# Refining a minibinder against an MmcQ/YjbR family protein

The target was an MmcQ/YjbR family DNA-binding protein from a Saprospirales bacterium. Its binding site spanned several strands and their neighboring loops, mixing hydrophobic, polar and charged side chains.

Target sequence: MDIVSFRDYVIEKKGVTEDLPFDESILAFRIGNKIFALTNLDAAEFSINLKGNPQDNITNREKYPEAVFPGYHMNKQHWNTVFPNKNLPAELFFQMVDQSFNLVYQSLPKKVRESLQK

Starting minibinder, 83 residues: MAEHQKLLLELRDFLKENPNNKSKLLEKAKEVYERVSKLPDSEAVAAVKSNLEILLEFLSDEDVEAYYGKRNINYMVKKYVEQ

Predicted starting complex, target first:
């Protein structure tokens, strides 16, 4: 898993955009202008910040402590920093990506969600 | 030195004095944003204004720690004040 493969997976989701909000290093992925994934392009190893349910976050950090960490520079209850190449099952990684997208999507105002379906 | 550059340096100096206080940084960033918004239009002023809007987004987000706001302030100074 790398940034190119991650980008290819998420950009096909309807309404997803990407941007560099400050510098050339931090890449953000958004749905309805809200961030659901963040990564540092200059990091030696690919990692991605993803939102998750607090109980799933606890379980995943306990089961995969080399791959799933409390979110760096994010709310530690709701966000993980995920290293998908550190013995994390690929299926679980894509489930975590989809959960982050869905949690942020469902947090959008109804009017915004409806505009994204056009 | 142009006024938008002086304002960015005020924001950086405030960051140095308040490195971990996200709410104070947000308040100062709003003040700086308003002052930049009153400057005569130019390409440089518009670019700084747009970047300050991103700074306000990250400083106001409950899920985001102050780190990204601090990173953005340092980036703006490097890009628009320092060559």
């Amino acid at each position: 898993m790398d940034i190119v493969s991650f980008r290819d997976y998420v950009i096909e989701k309807k309404g997803v955009t990407e941007d560099l909000p400050f510098d050339e290093s931090i890449l953000a992925f958004r749905i309805g202008n809200k961030i659901f994934a963040l990564t540092n392009l200059d990091a030696a190893e690919f990692s991605i910040n993803l939102k998750g349910n607090p109980q799933d976050n606890i379980t995943n950090r306990e089961k995969y402590p080399e791959a799933v960490f409390p979110g760096y520079h994010m709310n530690k209850q709701h966000w993980n920093t995920v290293f998908p190449n550190k013995n994390l099952p690929a299926e679980l990684f894509f489930q975590m990506v989809d959960q982050s997208f869905n949690l942020v999507y469902q947090s959008l105002p109804k009017k915004v969600r409806e505009s994204l379906q056009k | 030195m142009a006024e938008h550059q002086k304002l960015l340096l005020e924001l950086r100096d405030f960051l140095k004095e308040n490195p971990n206080n996200k709410s104070k940084l947000l308040e100062k960033a709003k003040e700086v944003y308003e002052r930049v918004s009153k400057l005569p239009d130019s390409e440089a002023v518009a670019a700084v204004k747009s970047n300050l809007e991103i700074l306000l987004e990250f400083l106001s987000d409950e899920d985001v720690e102050a780190y990204y706001g601090k990173r953005n302030i340092n980036y703006m100074v490097k890009k628009y004040v320092e060559q």

All structures and effects on binding described here are computed predictions, presumably sensible guesses rather than measurements. Each round introduced mutations into the best design so far and was judged against it.

## Round 1: R71K and N72F

The mutations R71K and N72F were predicted to be strongly deleterious. In the binder's fourth helix, Arg71 had formed a salt bridge with target Asp23 and touched target Ile26, while Asn72 lay against target Phe22. The variant could not be placed reliably on the target, so the cause was unclear, but keeping a positive charge at position 71 was not enough.

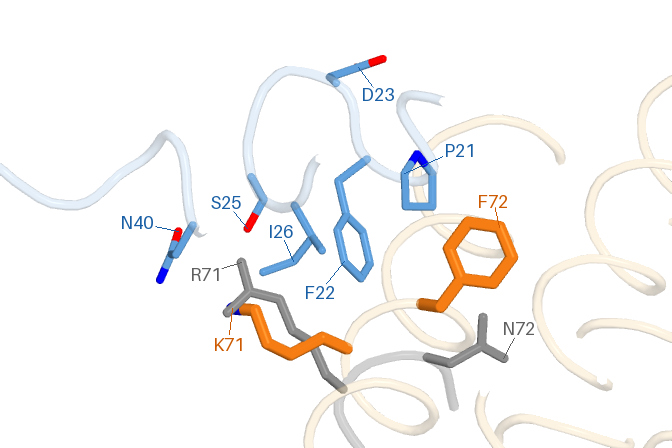
R71K and N72F, with old side chains in gray, new ones in orange, and target residues including Phe22, Asp23 and Ile26 in blue. Only one of the repeated predictions is pictured each time, with dashes for its possible hydrogen bonds; only those that persist from model to model count as bonds in the text.

## Round 2: E65R and Y68D

Pairing E65R with Y68D had a strongly deleterious predicted effect. Binder Glu65, in a loop, had formed a salt bridge with target Lys76, and Tyr68, in helix 4, had covered target Phe22, Ile26, Leu38 and His73. No dependable binding geometry emerged. Charge repulsion near the lysine and a carboxylate on a largely hydrophobic patch were both plausible causes.

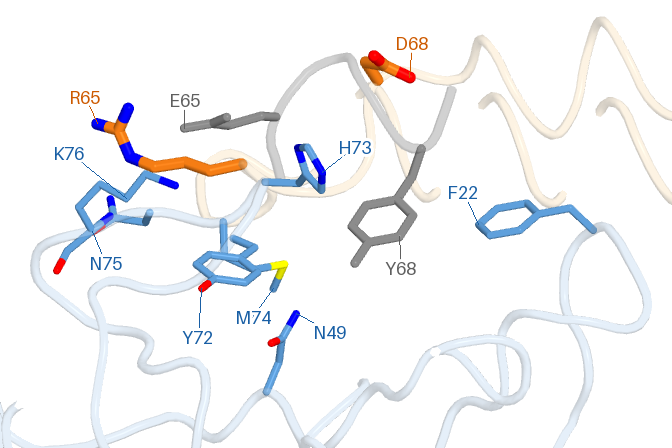
Y68D and E65R, overlaid on the earlier design's pose, near target Phe22, His73 and Lys76.

## Round 3: E65D and N72H

Together, E65D and N72H were predicted to be deleterious. The shorter Asp65 kept the binder's backbone hydrogen bond to target His73 but no longer reached target Met74 or Lys76. Binder His72 touched target Phe22, as asparagine had. The effect of shortening one side chain could not be separated from that of enlarging the other.

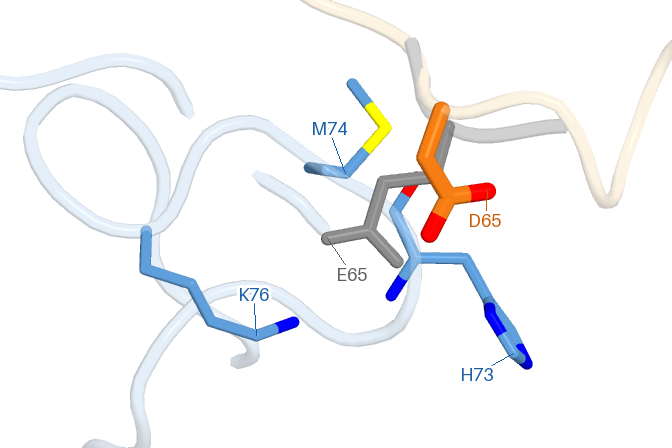
E65D beside target His73, Met74 and Lys76.

## Round 4: F58Y and D63N

The prediction for F58Y with D63N was strongly deleterious. Phe58, in binder helix 3, had rested against target Pro21, Phe22 and Ile35. Asp63, in the binder's loop, had formed a salt bridge with target Lys51 and hydrogen bonds with target Trp79 and the backbone of target Asn75. The variant's placement was uncertain; removing the charge or adding a hydroxyl among nonpolar groups may have been responsible.

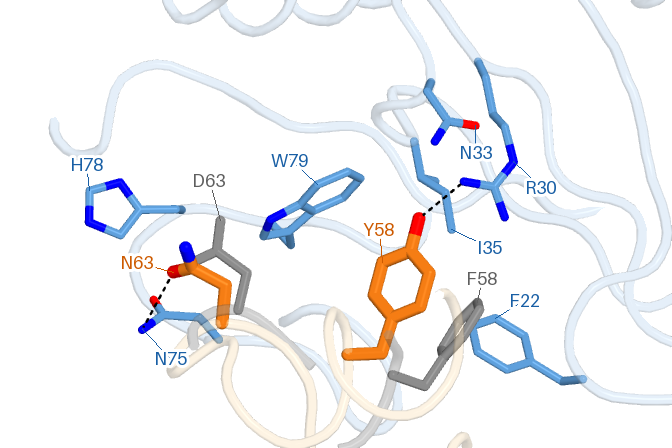
D63N and F58Y with target residues including Phe22, Ile35, Asn75 and Trp79.

## Round 5: I54G and V64L

I54G and V64L were predicted to be beneficial and were carried forward. Glycine at position 54, in binder helix 3, gave up isoleucine's contacts with target Pro21 and Phe22. In the binder's loop, Val64 had touched only target Met74, whereas the longer leucine also reached target Phe22. Binder Asn72 gained a hydrogen bond to that phenylalanine's backbone. Rearranged packing around it may have outweighed the lost contacts.

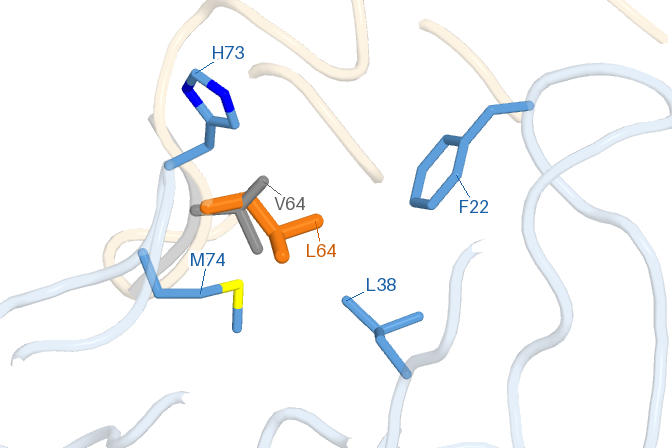
V64L near target Phe22, Leu38, His73 and Met74.

## Round 6: E65D and N72H

On the updated design, E65D and N72H were again predicted to be deleterious. Binder Asp65 lost touch with target Met74 and Lys76, and His72 lacked asparagine's new hydrogen bond to the backbone of target Phe22. Binder Leu64 also lost its contact with that residue, so part of the previous rearrangement was undone.

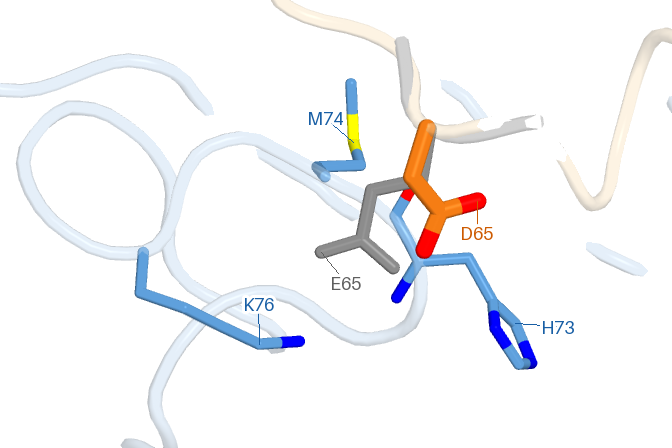
E65D with target His73, Met74 and Lys76.

## Round 7: H4Y, N51Q and K70Q

The combination of H4Y, N51Q and K70Q had a beneficial predicted effect and became the best design so far. These positions, in binder helices 1, 3 and 4, made no consistent target contact before or after. Binder Asp63 regained a contact with target Asn75 lost in round 5, but the contacts did not clearly explain the improvement.

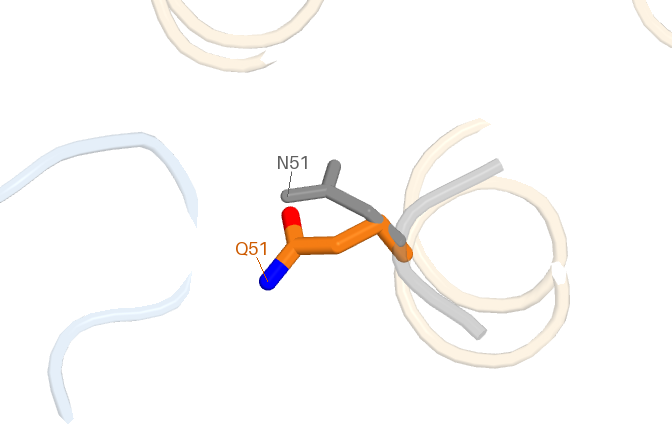
N51Q, with no target residue close enough to be drawn.

## Round 8: F58A and Y75F

F58A and Y75F were predicted to be beneficial, and both were kept. Binder Ala58 still touched target Phe22 but no longer target Pro21. In binder helix 4, Phe75 lay against target Asp23 and Glu24 as tyrosine had, suggesting that the hydroxyl was dispensable. Binder Gln51 replaced Asn72 as hydrogen-bond partner to the backbone of target Phe22, perhaps because the trimmed side chains let that loop settle differently.

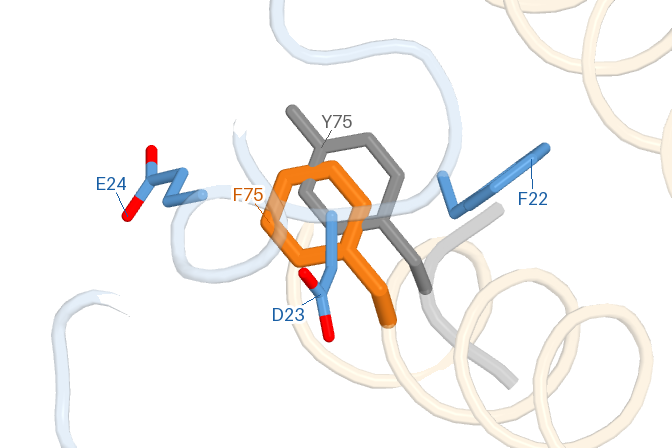
Y75F beside target Phe22, Asp23 and Glu24.

## Round 9: A58K and R71H

Introducing A58K and R71H was predicted to be strongly deleterious. Binder Lys58 added a hydrogen bond to the backbone of target Pro21, while His71 exchanged the salt bridge with target Asp23 for a hydrogen bond and lost target Ile26. Hydrogen bonds from binder Gln51 to target Phe22 and binder Tyr68 to target Asn49 also disappeared. Histidine, short and mostly uncharged, was probably a poor substitute for arginine, though the lysine may have contributed.

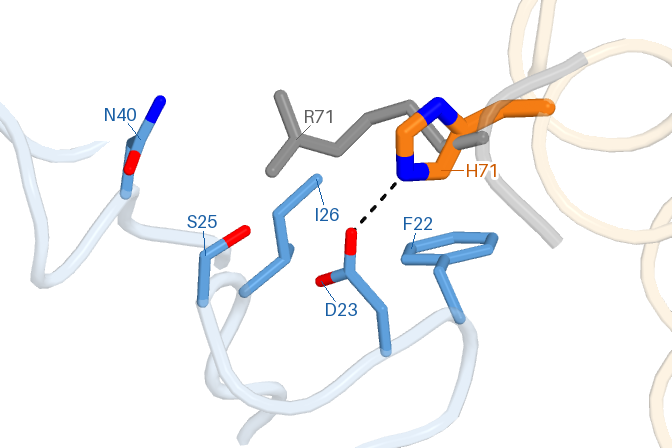
R71H near target Phe22, Asp23 and Ile26.

## Round 10: Y67N, Y68F and R71N

Y67N, Y68F and R71N, all in helix 4, were strongly deleterious in the prediction. Binder Asn67 stayed against target His73 and formed a hydrogen bond to it. Phe68 preserved the binder's ring contacts but had no hydroxyl for target Asn49, and Asn71 only grazed target Asp23. The lost polar interactions offered a likely explanation, although no mutation was tested alone.

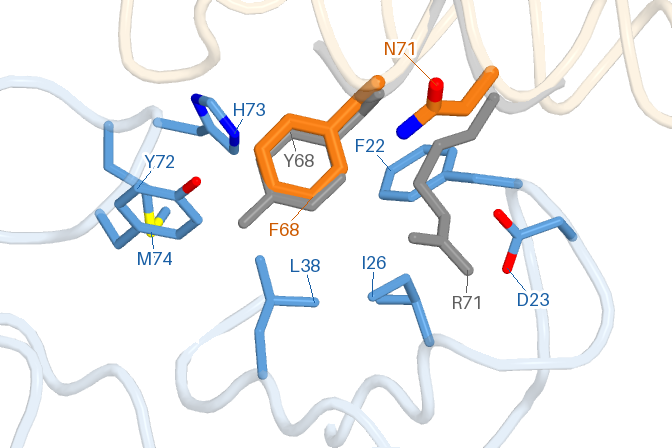
Y68F and R71N among target Phe22, Asp23, Ile26, Leu38 and His73.

## Round 11: E57L and R71L

A double mutation, E57L and R71L, was predicted to be deleterious. Glu57, in binder helix 3, had paired with target Arg30, just as binder Arg71 had with target Asp23. Both leucines made only marginal contact, and binder Glu65 also lost its salt bridge. Hydrophobic side chains apparently could not replace complementary charges here.

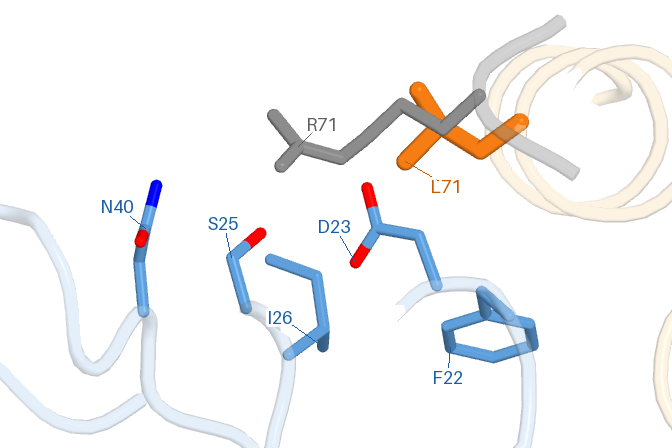
R71L near target Phe22, Asp23 and Ile26.

## Round 12: E57V and Y68A

For E57V with Y68A, the predicted effect was strongly deleterious. Binder Val57 could not form the salt bridge with target Arg30. Binder Ala68 reached only target Phe22, abandoning target Ile26, Leu38, His73 and Asn49. Removing the ring probably left a gap in the interface, on top of the lost charge pair.

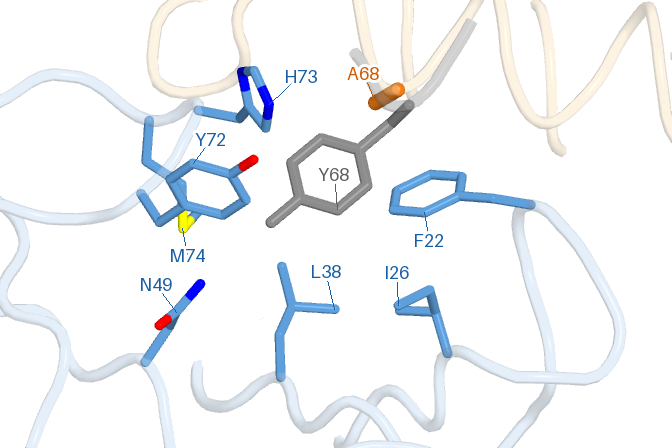
Y68A with target Phe22, Ile26, Leu38, Asn49 and His73.

## Round 13: A58F and E65M

A58F and E65M were predicted to be deleterious. Restoring binder Phe58 recovered contact with target Pro21, while Met65 touched target Lys76 without a charge to pair with it. Binder Asn72 took back the hydrogen bond to target Phe22 from Gln51, and binder Tyr68 lost target Ile26. This partial reversal of round 8 suggested, without proving, that position 58 was better left small.

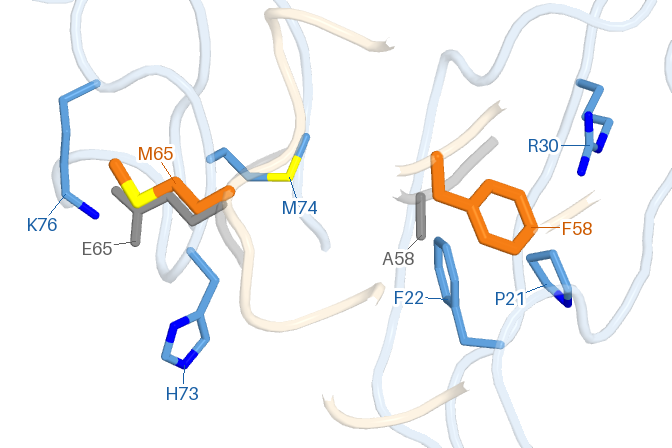
E65M and A58F with target residues including Pro21, Phe22, His73 and Lys76.

## Round 14: D13E and E65S

D13E and E65S were predicted to be neutral and were not retained. Position 13, in binder helix 1, had no lasting target contact. Binder Ser65 lost target Met74 and Lys76, but kept the backbone pairing with target His73 and added a side-chain hydrogen bond to that backbone. The salt bridge with target Lys76 therefore seemed replaceable, possibly because the new bond compensated.

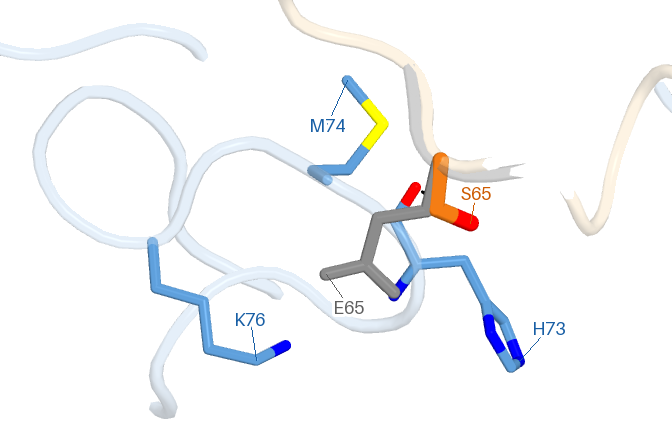
E65S beside target His73, Met74 and Lys76.

## Round 15: Q51F and N72T

Q51F with N72T was predicted to be beneficial, giving a new best design so far. Binder Phe51 traded glutamine's hydrogen bond for a ring lying across target Pro21, Phe22 and Asp23. Binder Thr72 now supplied a hydrogen bond to the backbone of target Phe22, and binder Lys79 gained contact with target Glu24. The mutations may have complemented each other, one covering more surface while the other kept the backbone satisfied.

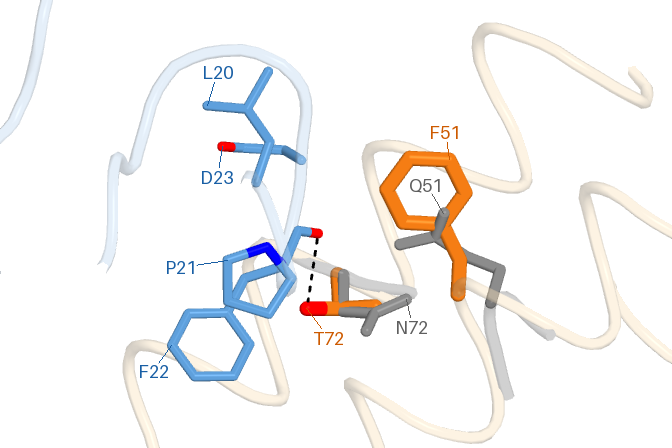
Q51F and N72T with target Leu20, Pro21, Phe22 and Asp23.

## Round 16: E57M, E65D and R71Q

Combining E57M, E65D and R71Q had a deleterious predicted effect. Binder Met57 spread over target Pro21, Phe22, Arg30 and Ile35, Asp65 added a hydrogen bond to target His73, and Gln71 merely brushed target Phe22 and Asp23. Each mutated position lost its salt bridge, and the added contacts apparently did not repay that cost.

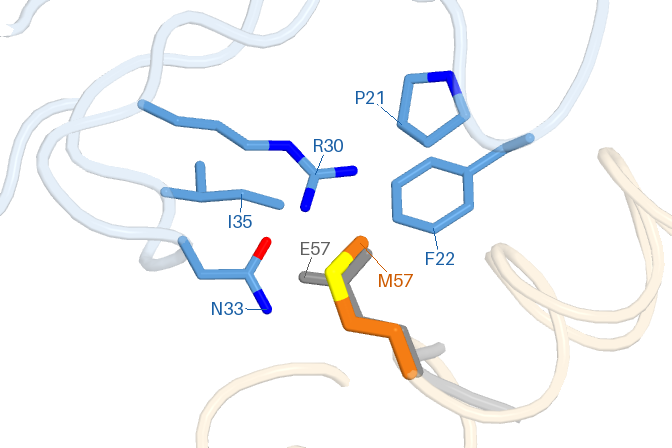
E57M near target Pro21, Phe22, Arg30 and Ile35.

## Round 17: E57Q and E65N

E57Q and E65N were predicted to be deleterious. Binder Gln57 reduced the salt bridge with target Arg30 to a hydrogen bond, and Asn65 held target His73 but lost target Met74 and Lys76. Since uncharged serine had been tolerated at position 65, the charge at 57 was a reasonable suspect, although asparagine also lacked serine's extra hydrogen bond.

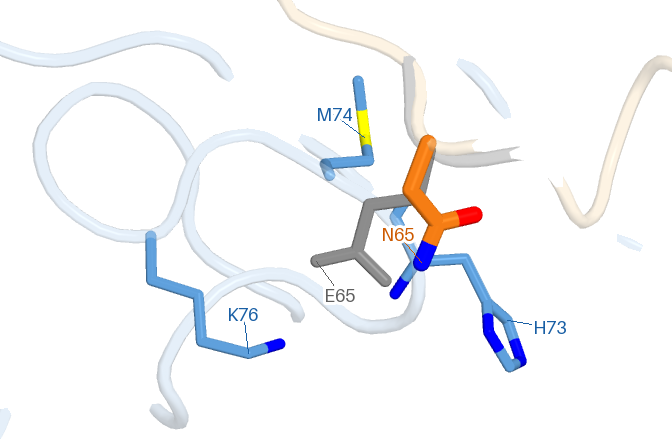
E65N beside target His73, Met74 and Lys76.

## Round 18: D63E and F75L

D63E together with F75L was predicted to be strongly deleterious. Binder Glu63 kept the bonds to target Lys51, Asn75 and Trp79 and also reached target His78. However, binder Leu75 lost target Glu24, and the unchanged binder Phe51 lost its contacts with the same target loop. The longer acid or the missing ring may have shifted the binder, showing how modest substitutions can disturb contacts elsewhere.

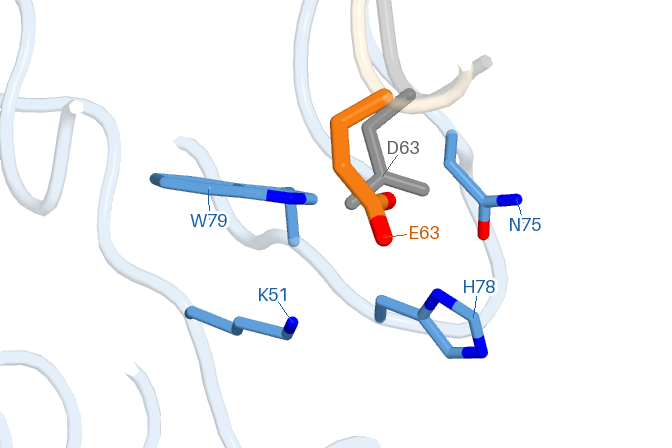
D63E with target Lys51, Asn75, His78 and Trp79.

## The resulting design

The best design overall came from round 15 and was predicted to be far better than the start, with a confidently modelled interface. Relative to the starting sequence, it carried H4Y, N51F, I54G, F58A, V64L, K70Q, N72T and Y75F.

Final sequence: MAEYQKLLLELRDFLKENPNNKSKLLEKAKEVYERVSKLPDSEAVAAVKSFLEGLLEALSDEDLEAYYGQRTINFMVKKYVEQ

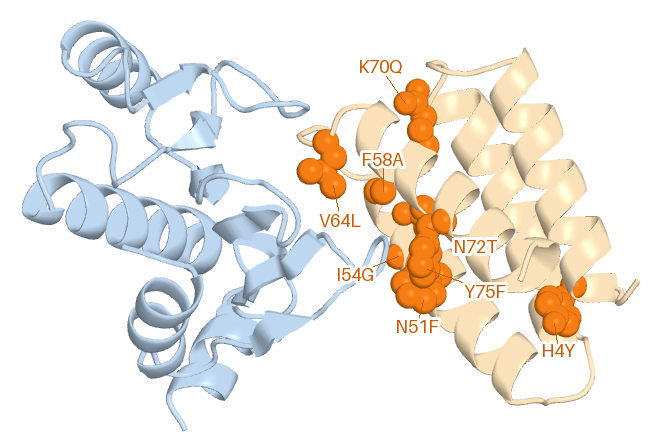
The final complex, with the target in pale blue, the binder in pale orange, and side chains that differ from the start as orange spheres.

## What this target wants from a binder

The predictions favored a close fit around target Phe22 and its loop. On the binder, this meant aromatic rings at 51 and 75, leucine at 64, small residues at 54 and 58, and a compact hydrogen-bonding residue such as threonine at 72. Binder Tyr68 appeared central, with its ring on target Phe22, Ile26, Leu38 and His73 and its hydroxyl at target Asn49.

Around that core, they favored matched charges: binder Glu57 with target Arg30, binder Asp63 with target Lys51, and binder Arg71 with target Asp23. Binder position 65 paired its backbone with target His73 and accepted glutamate or serine.

Designs fared worse in the predictions when they neutralized or resized the charged residues at 57, 63 or 71, replaced Tyr68, put a ring at 72, or returned bulk to 58, even when new contacts appeared. Because mutations always came in groups, these preferences for individual positions remained inferences.